Designing a minibinder against a regulator of ribonuclease activity B domain

The target is a regulator of ribonuclease activity B domain-containing protein from Alphaproteobacteria.

Target sequence: MSLFEENAEILKSMKEDGSDLAPLRRVDFSQVFPSRASAESFASAAMKAGFDTAVEEVDRSEDPWDVTASKEMVSSAENVTAAEEKLGALAQASDGRSDGWGFMRV

Starting binder sequence: RRRALFRETRRALRELARAVEEDERHPDEPSPVTPEEVARARALLEELGGPLFLAGARVGGRTADEILDAASR

Predicted complex (target, then binder):
Amino acid sequence: MSLFEENAEILKSMKEDGSDLAPLRRVDFSQVFPSRASAESFASAAMKAGFDTAVEEVDRSEDPWDVTASKEMVSSAENVTAAEEKLGALAQASDGRSDGWGFMRV
Amino acid sequence: RRRALFRETRRALRELARAVEEDERHPDEPSPVTPEEVARARALLEELGGPLFLAGARVGGRTADEILDAASR
């Protein structure tokens, strides 16, 4: 199952559970990193790609640096997958990895 | 205000999901999930006013309710 197909199933499930997916909304994409320097390098690259970022250290032994990259979009499978893939590549380049996405119900 | 609550709620649910996955990988060990963590996540979600759907491969497509149910077992 492709990333697109996986995200499409999740979004379909959210719609069936009552979410309205038509309006623009702020979608948060999470990534985790082993060091502050890695997280800040990712945050810089993500901001250049058009995302707002927030860097936080969490109480976790593995990959304790958490970065949320956020952007307003129609949360379609196409848009979410494209963003997740771009951010995932940027994360991988900074020794990090993707850790999911989400948004507030409208 | 509400964006901060959303971020905190999502983080709490992401950490619970990781703890549930760890418990599932190591069923012979004491669960890393605590009732306090579950209660906090439920309270945050209720204050936010609606379910948060955690998406992506890292949480296996589990909804907030599914994470809370798994963590409460």

All structures and binding outcomes here are computer predictions, not measurements.

1. Should the design with R10L, A12F and F53L be considered a gain in binding over the starting binder, our first reference? No, predicted binding is about the same, so the reference stays. Binder Arg10 hydrogen-bonds to target Ser30 and the Gly100 backbone and rests against Trp101, while leucine only grazes this area. Binder position 53 trades target Met14 for Met104 and Arg105, and position 12 makes no lasting contact either way. Arg10's hydrogen bonds therefore seem dispensable.

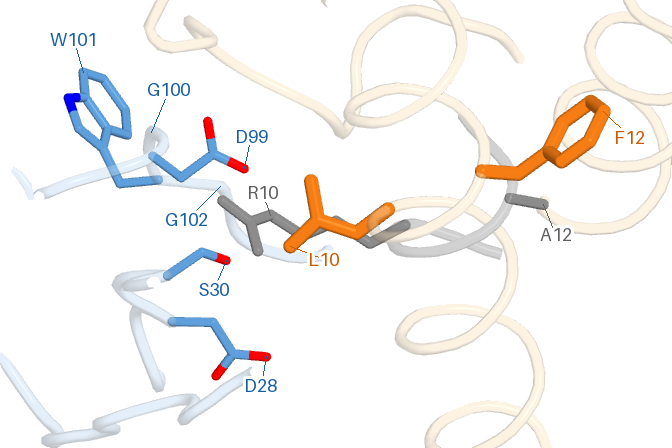
R10L and A12F near target Ser30, Gly100 and Trp101, with old side chains gray, new ones orange and target residues blue. These views use one predicted model apiece and draw its polar contacts as dashes; only those that persist from model to model count as bonds in the text.

2. Could F6Y, R10M and R18Q cost the binder some of its grip? Yes, the predicted grip loosens. In the reference, binder Phe6 lies against target Asp28, Phe103 and Met104, binder Arg10 bonds to target Ser30, and binder Arg18 forms a salt bridge with target Asp99. The new design cannot be placed reliably, so its contacts are unknown. Adding a hydroxyl at position 6 or removing the charge at 18 could be responsible.

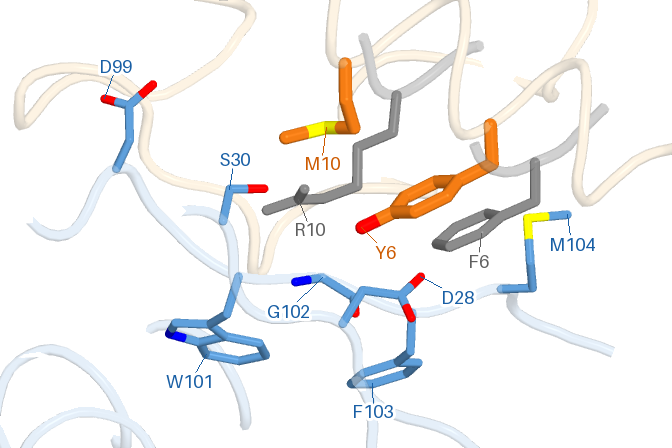
F6Y and R10M beside target Asp28, Ser30, Phe103 and Met104.

3. If we swap in R3K and F53Y, does the binder hold on any differently? Not really; the predicted hold is as before, and neither change is kept. Binder Lys3 stays against target Arg26 but lacks the arginine's salt bridge to Asp28. Binder Tyr53 preserves the packing on target Met14 and adds hydrogen bonds to Asp17 and the Phe103 backbone. The gains may offset the loss.

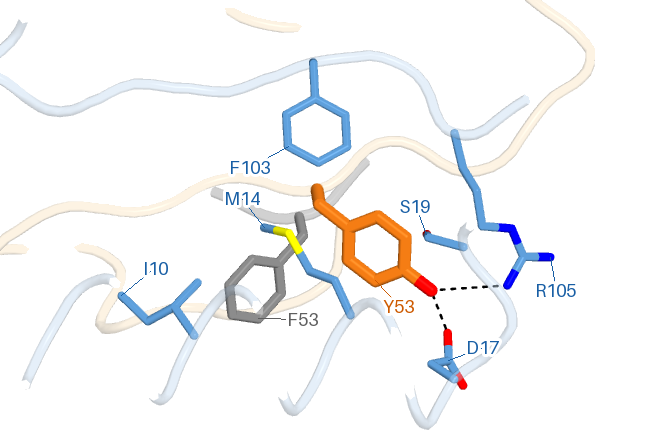
F53Y with target Met14, Asp17 and Phe103.

4. Do R3Q, R14T and E15W strengthen the binder's hold? No, predicted binding gets weaker. Each removes a charge used in salt bridging: binder Arg3 pairs with target Asp28, binder Arg14 with target Asp66 and Asp99, and binder Glu15 with target Arg60. No dependable arrangement emerges for the new design, but neutral side chains cannot supply those pairings, which plausibly explains the decline.

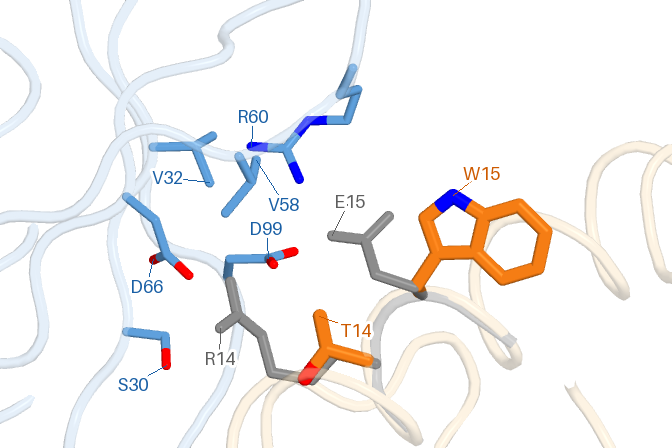
R14T and E15W laid onto the reference pose, near target Arg60, Asp66 and Asp99.

5. Are R14E, L48P and A55T harmful or helpful to the complex? Harmful, by prediction, and the binding pose becomes uncertain. Binder Glu14 would face target Asp66 and Asp99 with a repelling charge. Binder Leu48 only brushes target Met104, but proline could disrupt its helix. Threonine might also crowd the spot where binder Ala55 meets target Ile10 and Trp101. These effects cannot be separated.

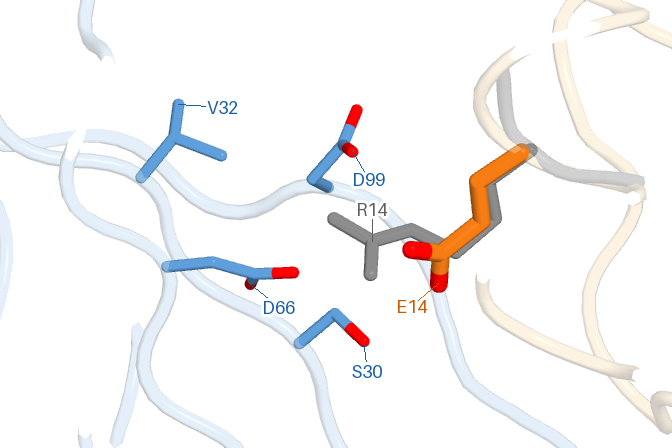
R14E laid onto the reference pose, near target Ser30, Asp66 and Asp99.

6. How does the design with R3W, R14K and R18N compare with the reference? It is predicted to underperform, with no trustworthy pose. The binder gives up the arginines that pair position 3 with target Asp28 and position 18 with target Asp99. Lysine keeps the charge at binder position 14, but may not span target Ser30, Asp66 and Asp99 as arginine's broad guanidinium group does.

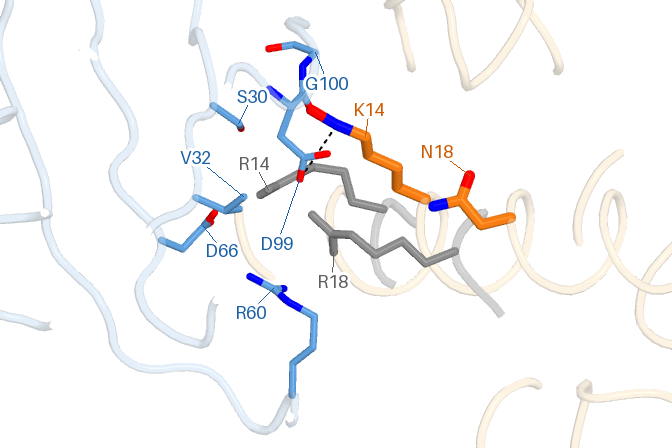
R14K and R18N with target Arg60, Asp66 and Asp99.

7. Should R2G, F6V and R7T be expected to bring a gain in binding? No, the design is predicted to lose binding, and its placement is unresolved. Binder Arg2 and Arg7 only skim target Met104 and Asp28, respectively, whereas binder Phe6 packs against both and against target Phe103. Valine may be too short to replace that ring, though glycine and the branched replacements could also destabilize the helix.

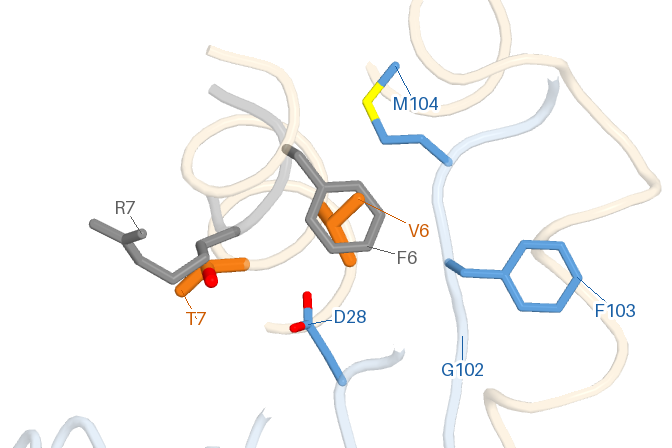
F6V and R7T near target Asp28, Phe103 and Met104.

8. Could R14Y and F53W cost the binder some grip? Yes, the modelled grip loosens. Tyrosine cannot reproduce binder Arg14's salt bridges to target Asp66 and Asp99, and tryptophan puts a larger ring where binder Phe53 meets target Met14. The missing charge is a reasonable suspect, but there is no reliable structure to confirm it.

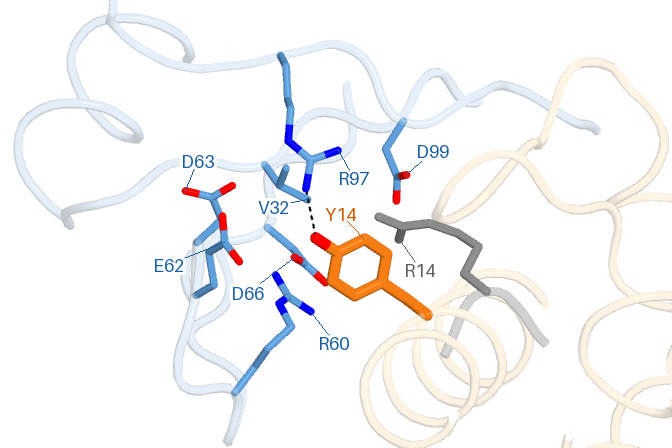
R14Y among target Arg60, Asp66, Arg97 and Asp99.

9. With F53A, A55V and A57M swapped in, does the binder hold on any differently? Yes, it is predicted to hold on better, and this design becomes the reference. Binder position 53 leaves target Met14 and lightly touches Met104 and Arg105. Binder position 55 gives up its packing on target Ile10 and Trp101 and its backbone bond to Trp101, and now just grazes Met14. Binder position 57 shifts its faint contact from target Glu6 to Trp101. These sparser contacts do not explain the gain.

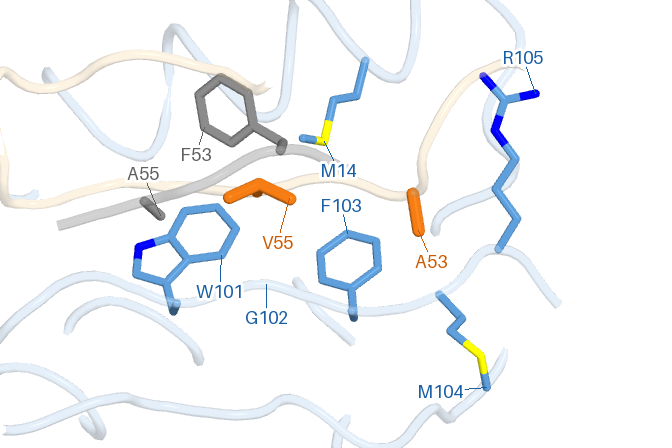
A55V and F53A near target Met14, Met104 and Arg105, with the old binder laid onto the new pose.

10. Do F6W, R10G and R14L strengthen the hold? No, predicted binding gets far weaker, and no credible pose remains. In the reference, binder Phe6 and Arg10 together cover target Gly100 through Met104, while binder Arg14 pairs with target Asp66 and Asp99. A bulkier ring, a helix-weakening glycine and an uncharged leucine could each disturb this face.

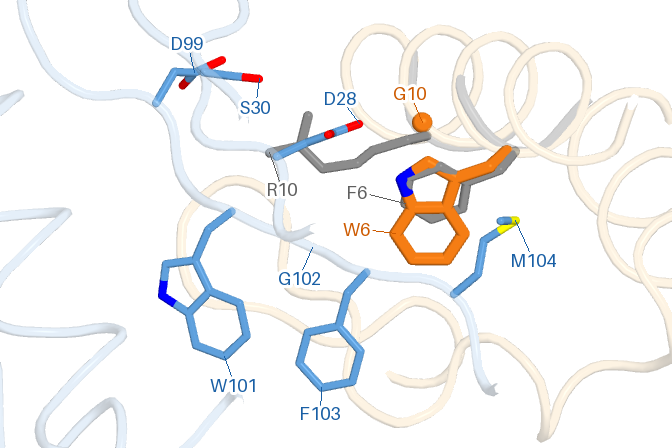
F6W and R10G laid onto the reference pose, beside target Trp101, Gly102, Phe103 and Met104.

11. Are R14K and A53F harmful or helpful to the complex? They are predicted to be harmful, leaving the pose in doubt. Binder Ala53 has only glancing contact with target Met104 and Arg105, and restoring phenylalanine may undo part of design 9's gain. Lysine again replaces binder Arg14 opposite target Asp66 and Asp99, hinting that positive charge alone is not enough there.

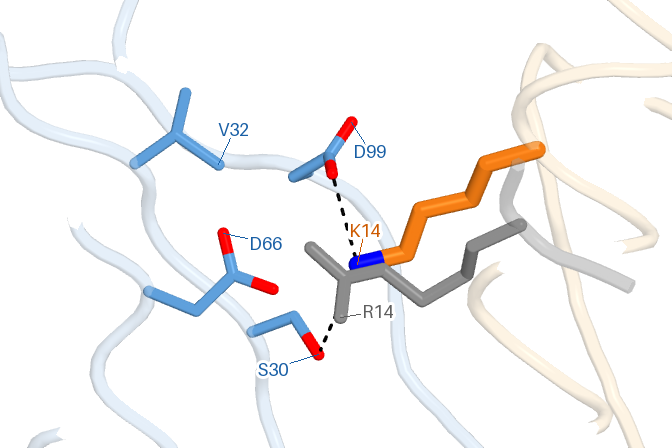
R14K with target Ser30, Val32, Asp66 and Asp99.

12. How does the design with R10M, E37Q and V55A measure up to the reference? It is predicted to outperform it and becomes the new reference. Where valine hardly reached the target, binder Ala55 makes backbone hydrogen bonds to target Ser19 and Phe103 and nestles against Phe103 and Arg105. Binder Met10 loses arginine's hydrogen bonds but stays on target Gly102, and binder Arg11 gains a salt bridge to target Asp66. Binder position 37 remains out of contact. Closer strand pairing may be the benefit, though no change is tested alone.

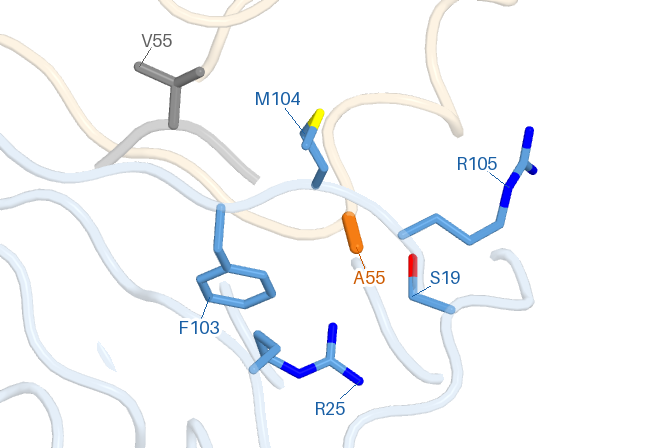
V55A near target Ser19, Phe103 and Arg105, with the old binder laid onto the new pose.

13. Should L45R and V59A be considered a gain in binding? Yes, the predicted gain is large, and both are carried into the reference. Binder position 45 has no stable target contact before or after, and position 59 loses a faint touch on target Asp99 and Gly100. Elsewhere, binder Arg14 adds a hydrogen bond to the backbone of target Asp99, and binder Leu52 settles onto target Gly18. The effect appears indirect, perhaps through how the binder folds or sits.

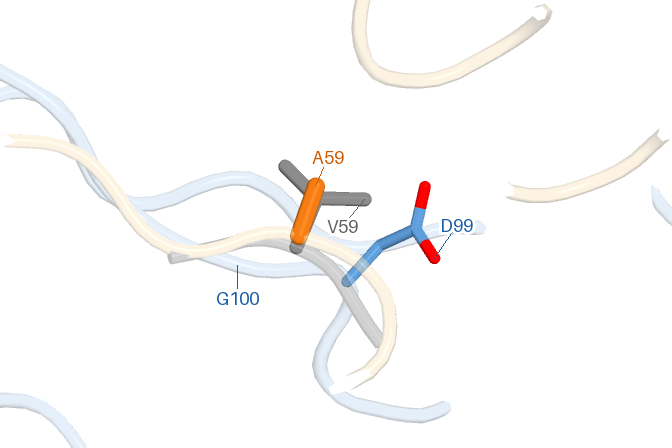
V59A beside target Asp99 and Gly100.

14. Could E22A, A53N and L54A cost the binder some of its grip? Yes, the predicted grip loosens sharply. Binder Ala53 pairs its backbone with target Arg105, whereas Asn53 merely leans on that residue. Binder position 54 has only marginal contact before and after, and position 22 has none that lasts. Binder Leu52 also leaves target Gly18, and binder Ala55 loses its bond to target Ser19, suggesting that the loop has shifted.

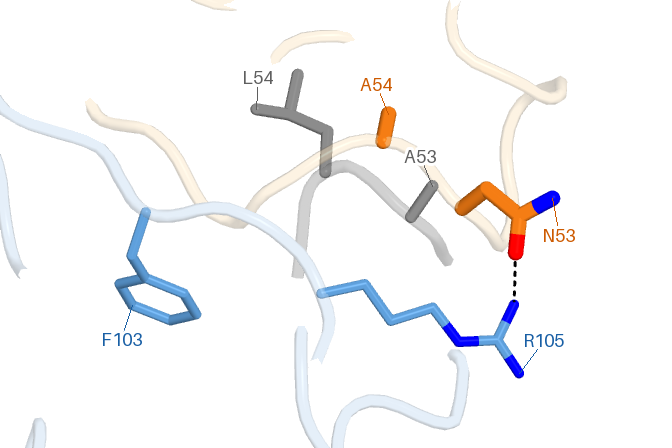
A53N and L54A with target Phe103 and Arg105.

15. If we swap in F6W, R11K and A55T, does the binder hold on any differently? Yes, it is predicted to lose much of its hold. Binder Trp6 keeps phenylalanine's partners. Binder Lys11 retains the salt bridge to target Glu56 but loses Asp66 and Val58. Binder Thr55 touches target Ser19 without alanine's backbone bonds to Ser19 and Phe103, so its branched side chain may hold the strands apart.

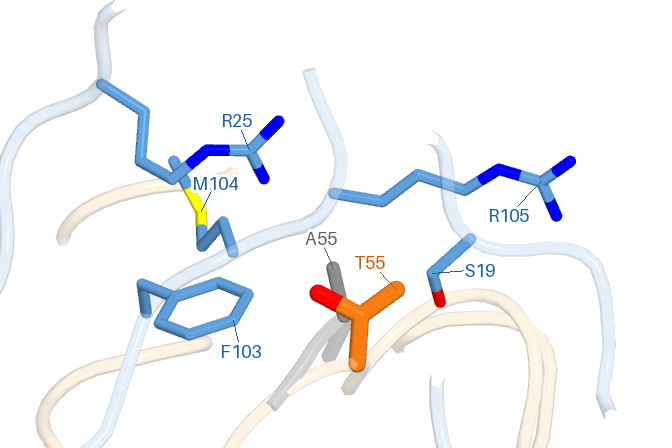
A55T near target Ser19, Phe103 and Arg105.

16. Do A55F and G56E strengthen the binder's hold? No, computed binding gets far weaker. Binder Glu56 keeps glycine's backbone bond to target Phe103 and adds packing, a hydrogen bond to Ser19 and a salt bridge to Arg105. However, binder Phe55 loses alanine's backbone bonds, and binder Leu52 comes off target Gly18. The added contacts apparently cannot make up for the disturbed fit.

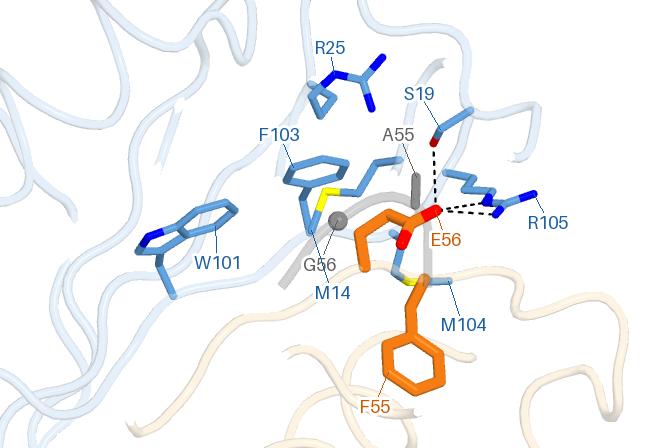
G56E and A55F among target Met14, Ser19, Phe103 and Arg105.

17. Are R7L and A55F harmful or helpful to the complex? Very harmful, according to the prediction. Binder position 7 exchanges a salt bridge with target Glu56 for packing against Asp28, a poor chemical match for leucine. Binder Phe55 again loses the bonds to target Ser19 and Phe103. The repeat casts suspicion on the large ring, although it never appears as a lone change.

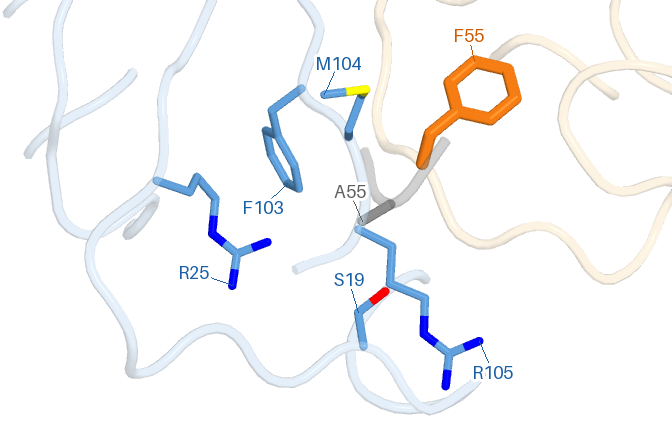
A55F beside target Ser19, Phe103, Met104 and Arg105.

18. How does the design with R14A and A55Y compare with the reference? It is expected to underperform by a wide margin. Binder Tyr55 keeps the backbone pairing with target Phe103 and hydrogen-bonds to Arg105, though the bond to Ser19 goes. Binder Ala14 forfeits arginine's salt bridges to target Asp66 and Asp99 and its bond to the Asp99 backbone. With the strand still paired, the loss at position 14 may matter more.

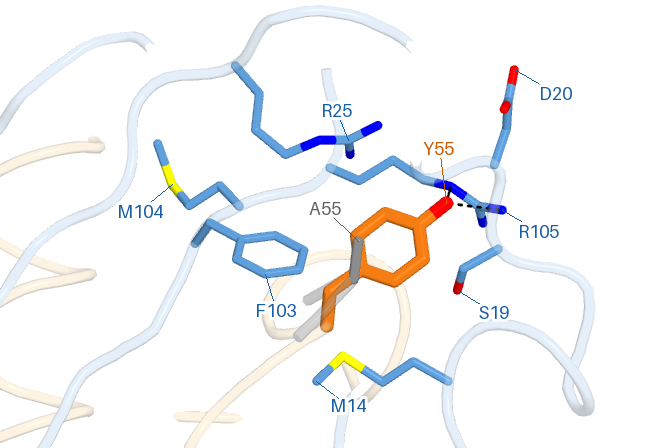
A55Y with target Ser19, Phe103 and Arg105.

19. Should L52D, A53N and A55L be considered a gain in binding? No, the predicted loss is large. Binder Asp52 abandons leucine's contact with target Gly18, binder Asn53 loses the backbone pairing with target Arg105, and binder Leu55 loses the bonds to target Ser19 and Phe103. This stretch seems to lift away, and a new backbone bond from binder Leu54 to target Arg105 does not rescue it.

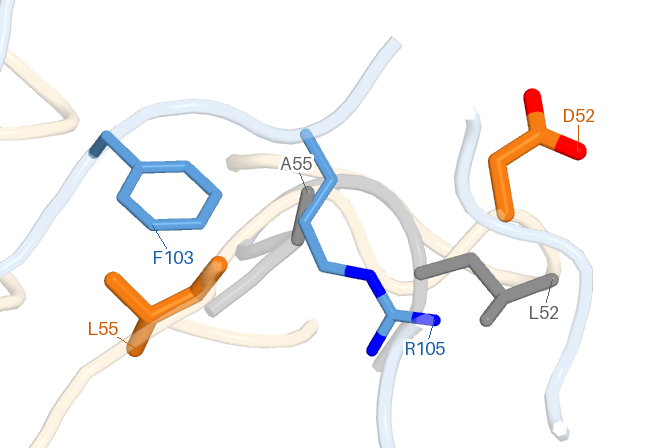
A55L and L52D near target Phe103 and Arg105, with the old binder laid onto the new pose.

The best overall is design 13, which carries R10M, E37Q, L45R, F53A, A57M and V59A. Its interface is modelled with confidence, and it is predicted to bind far better than the starting binder.

Final binder sequence: RRRALFRETMRALRELARAVEEDERHPDEPSPVTPEQVARARALREELGGPLALAGMRAGGRTADEILDAASR

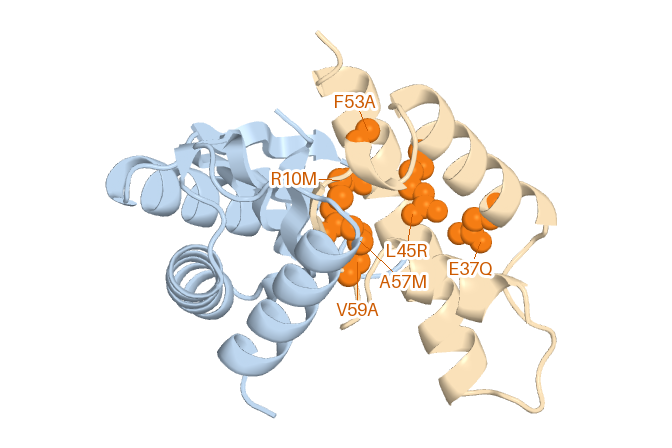
The whole final complex, with the target pale blue, the binder pale orange and side chains that differ from the start as orange spheres.

The predictions favor a binder whose first helix presents arginines to the target's acidic residues: Arg7 to target Glu56, Arg11 to target Glu56 and Asp66, Arg14 to target Asp66 and Asp99, and Arg18 to target Asp99. Binder Glu15 complements target Arg60, and binder Phe6 covers target Asp28 and Gly102 through Met104. Every design that replaces Arg14 or Phe6 fares worse, even with a similar side chain, though always alongside other changes. Binder position 10 can accept a hydrophobic methionine or leucine.

They also favor a binder loop and strand that pair backbone to backbone with the target: Ala53 with target Arg105, Ala55 and Gly56 with target Phe103, and Arg58 with target Trp101. Small side chains at binder positions 53, 55 and 56 seem to suit this close approach. Binder Leu52's contact with target Gly18 appears with the large gain from L45R and V59A and vanishes in every later, weaker design, so that pair is worth keeping despite making no lasting contact itself. The predictions argue against stripping the helix of its salt bridges, altering the ring at position 6, or adding bulk at position 55 once the strand is paired this way.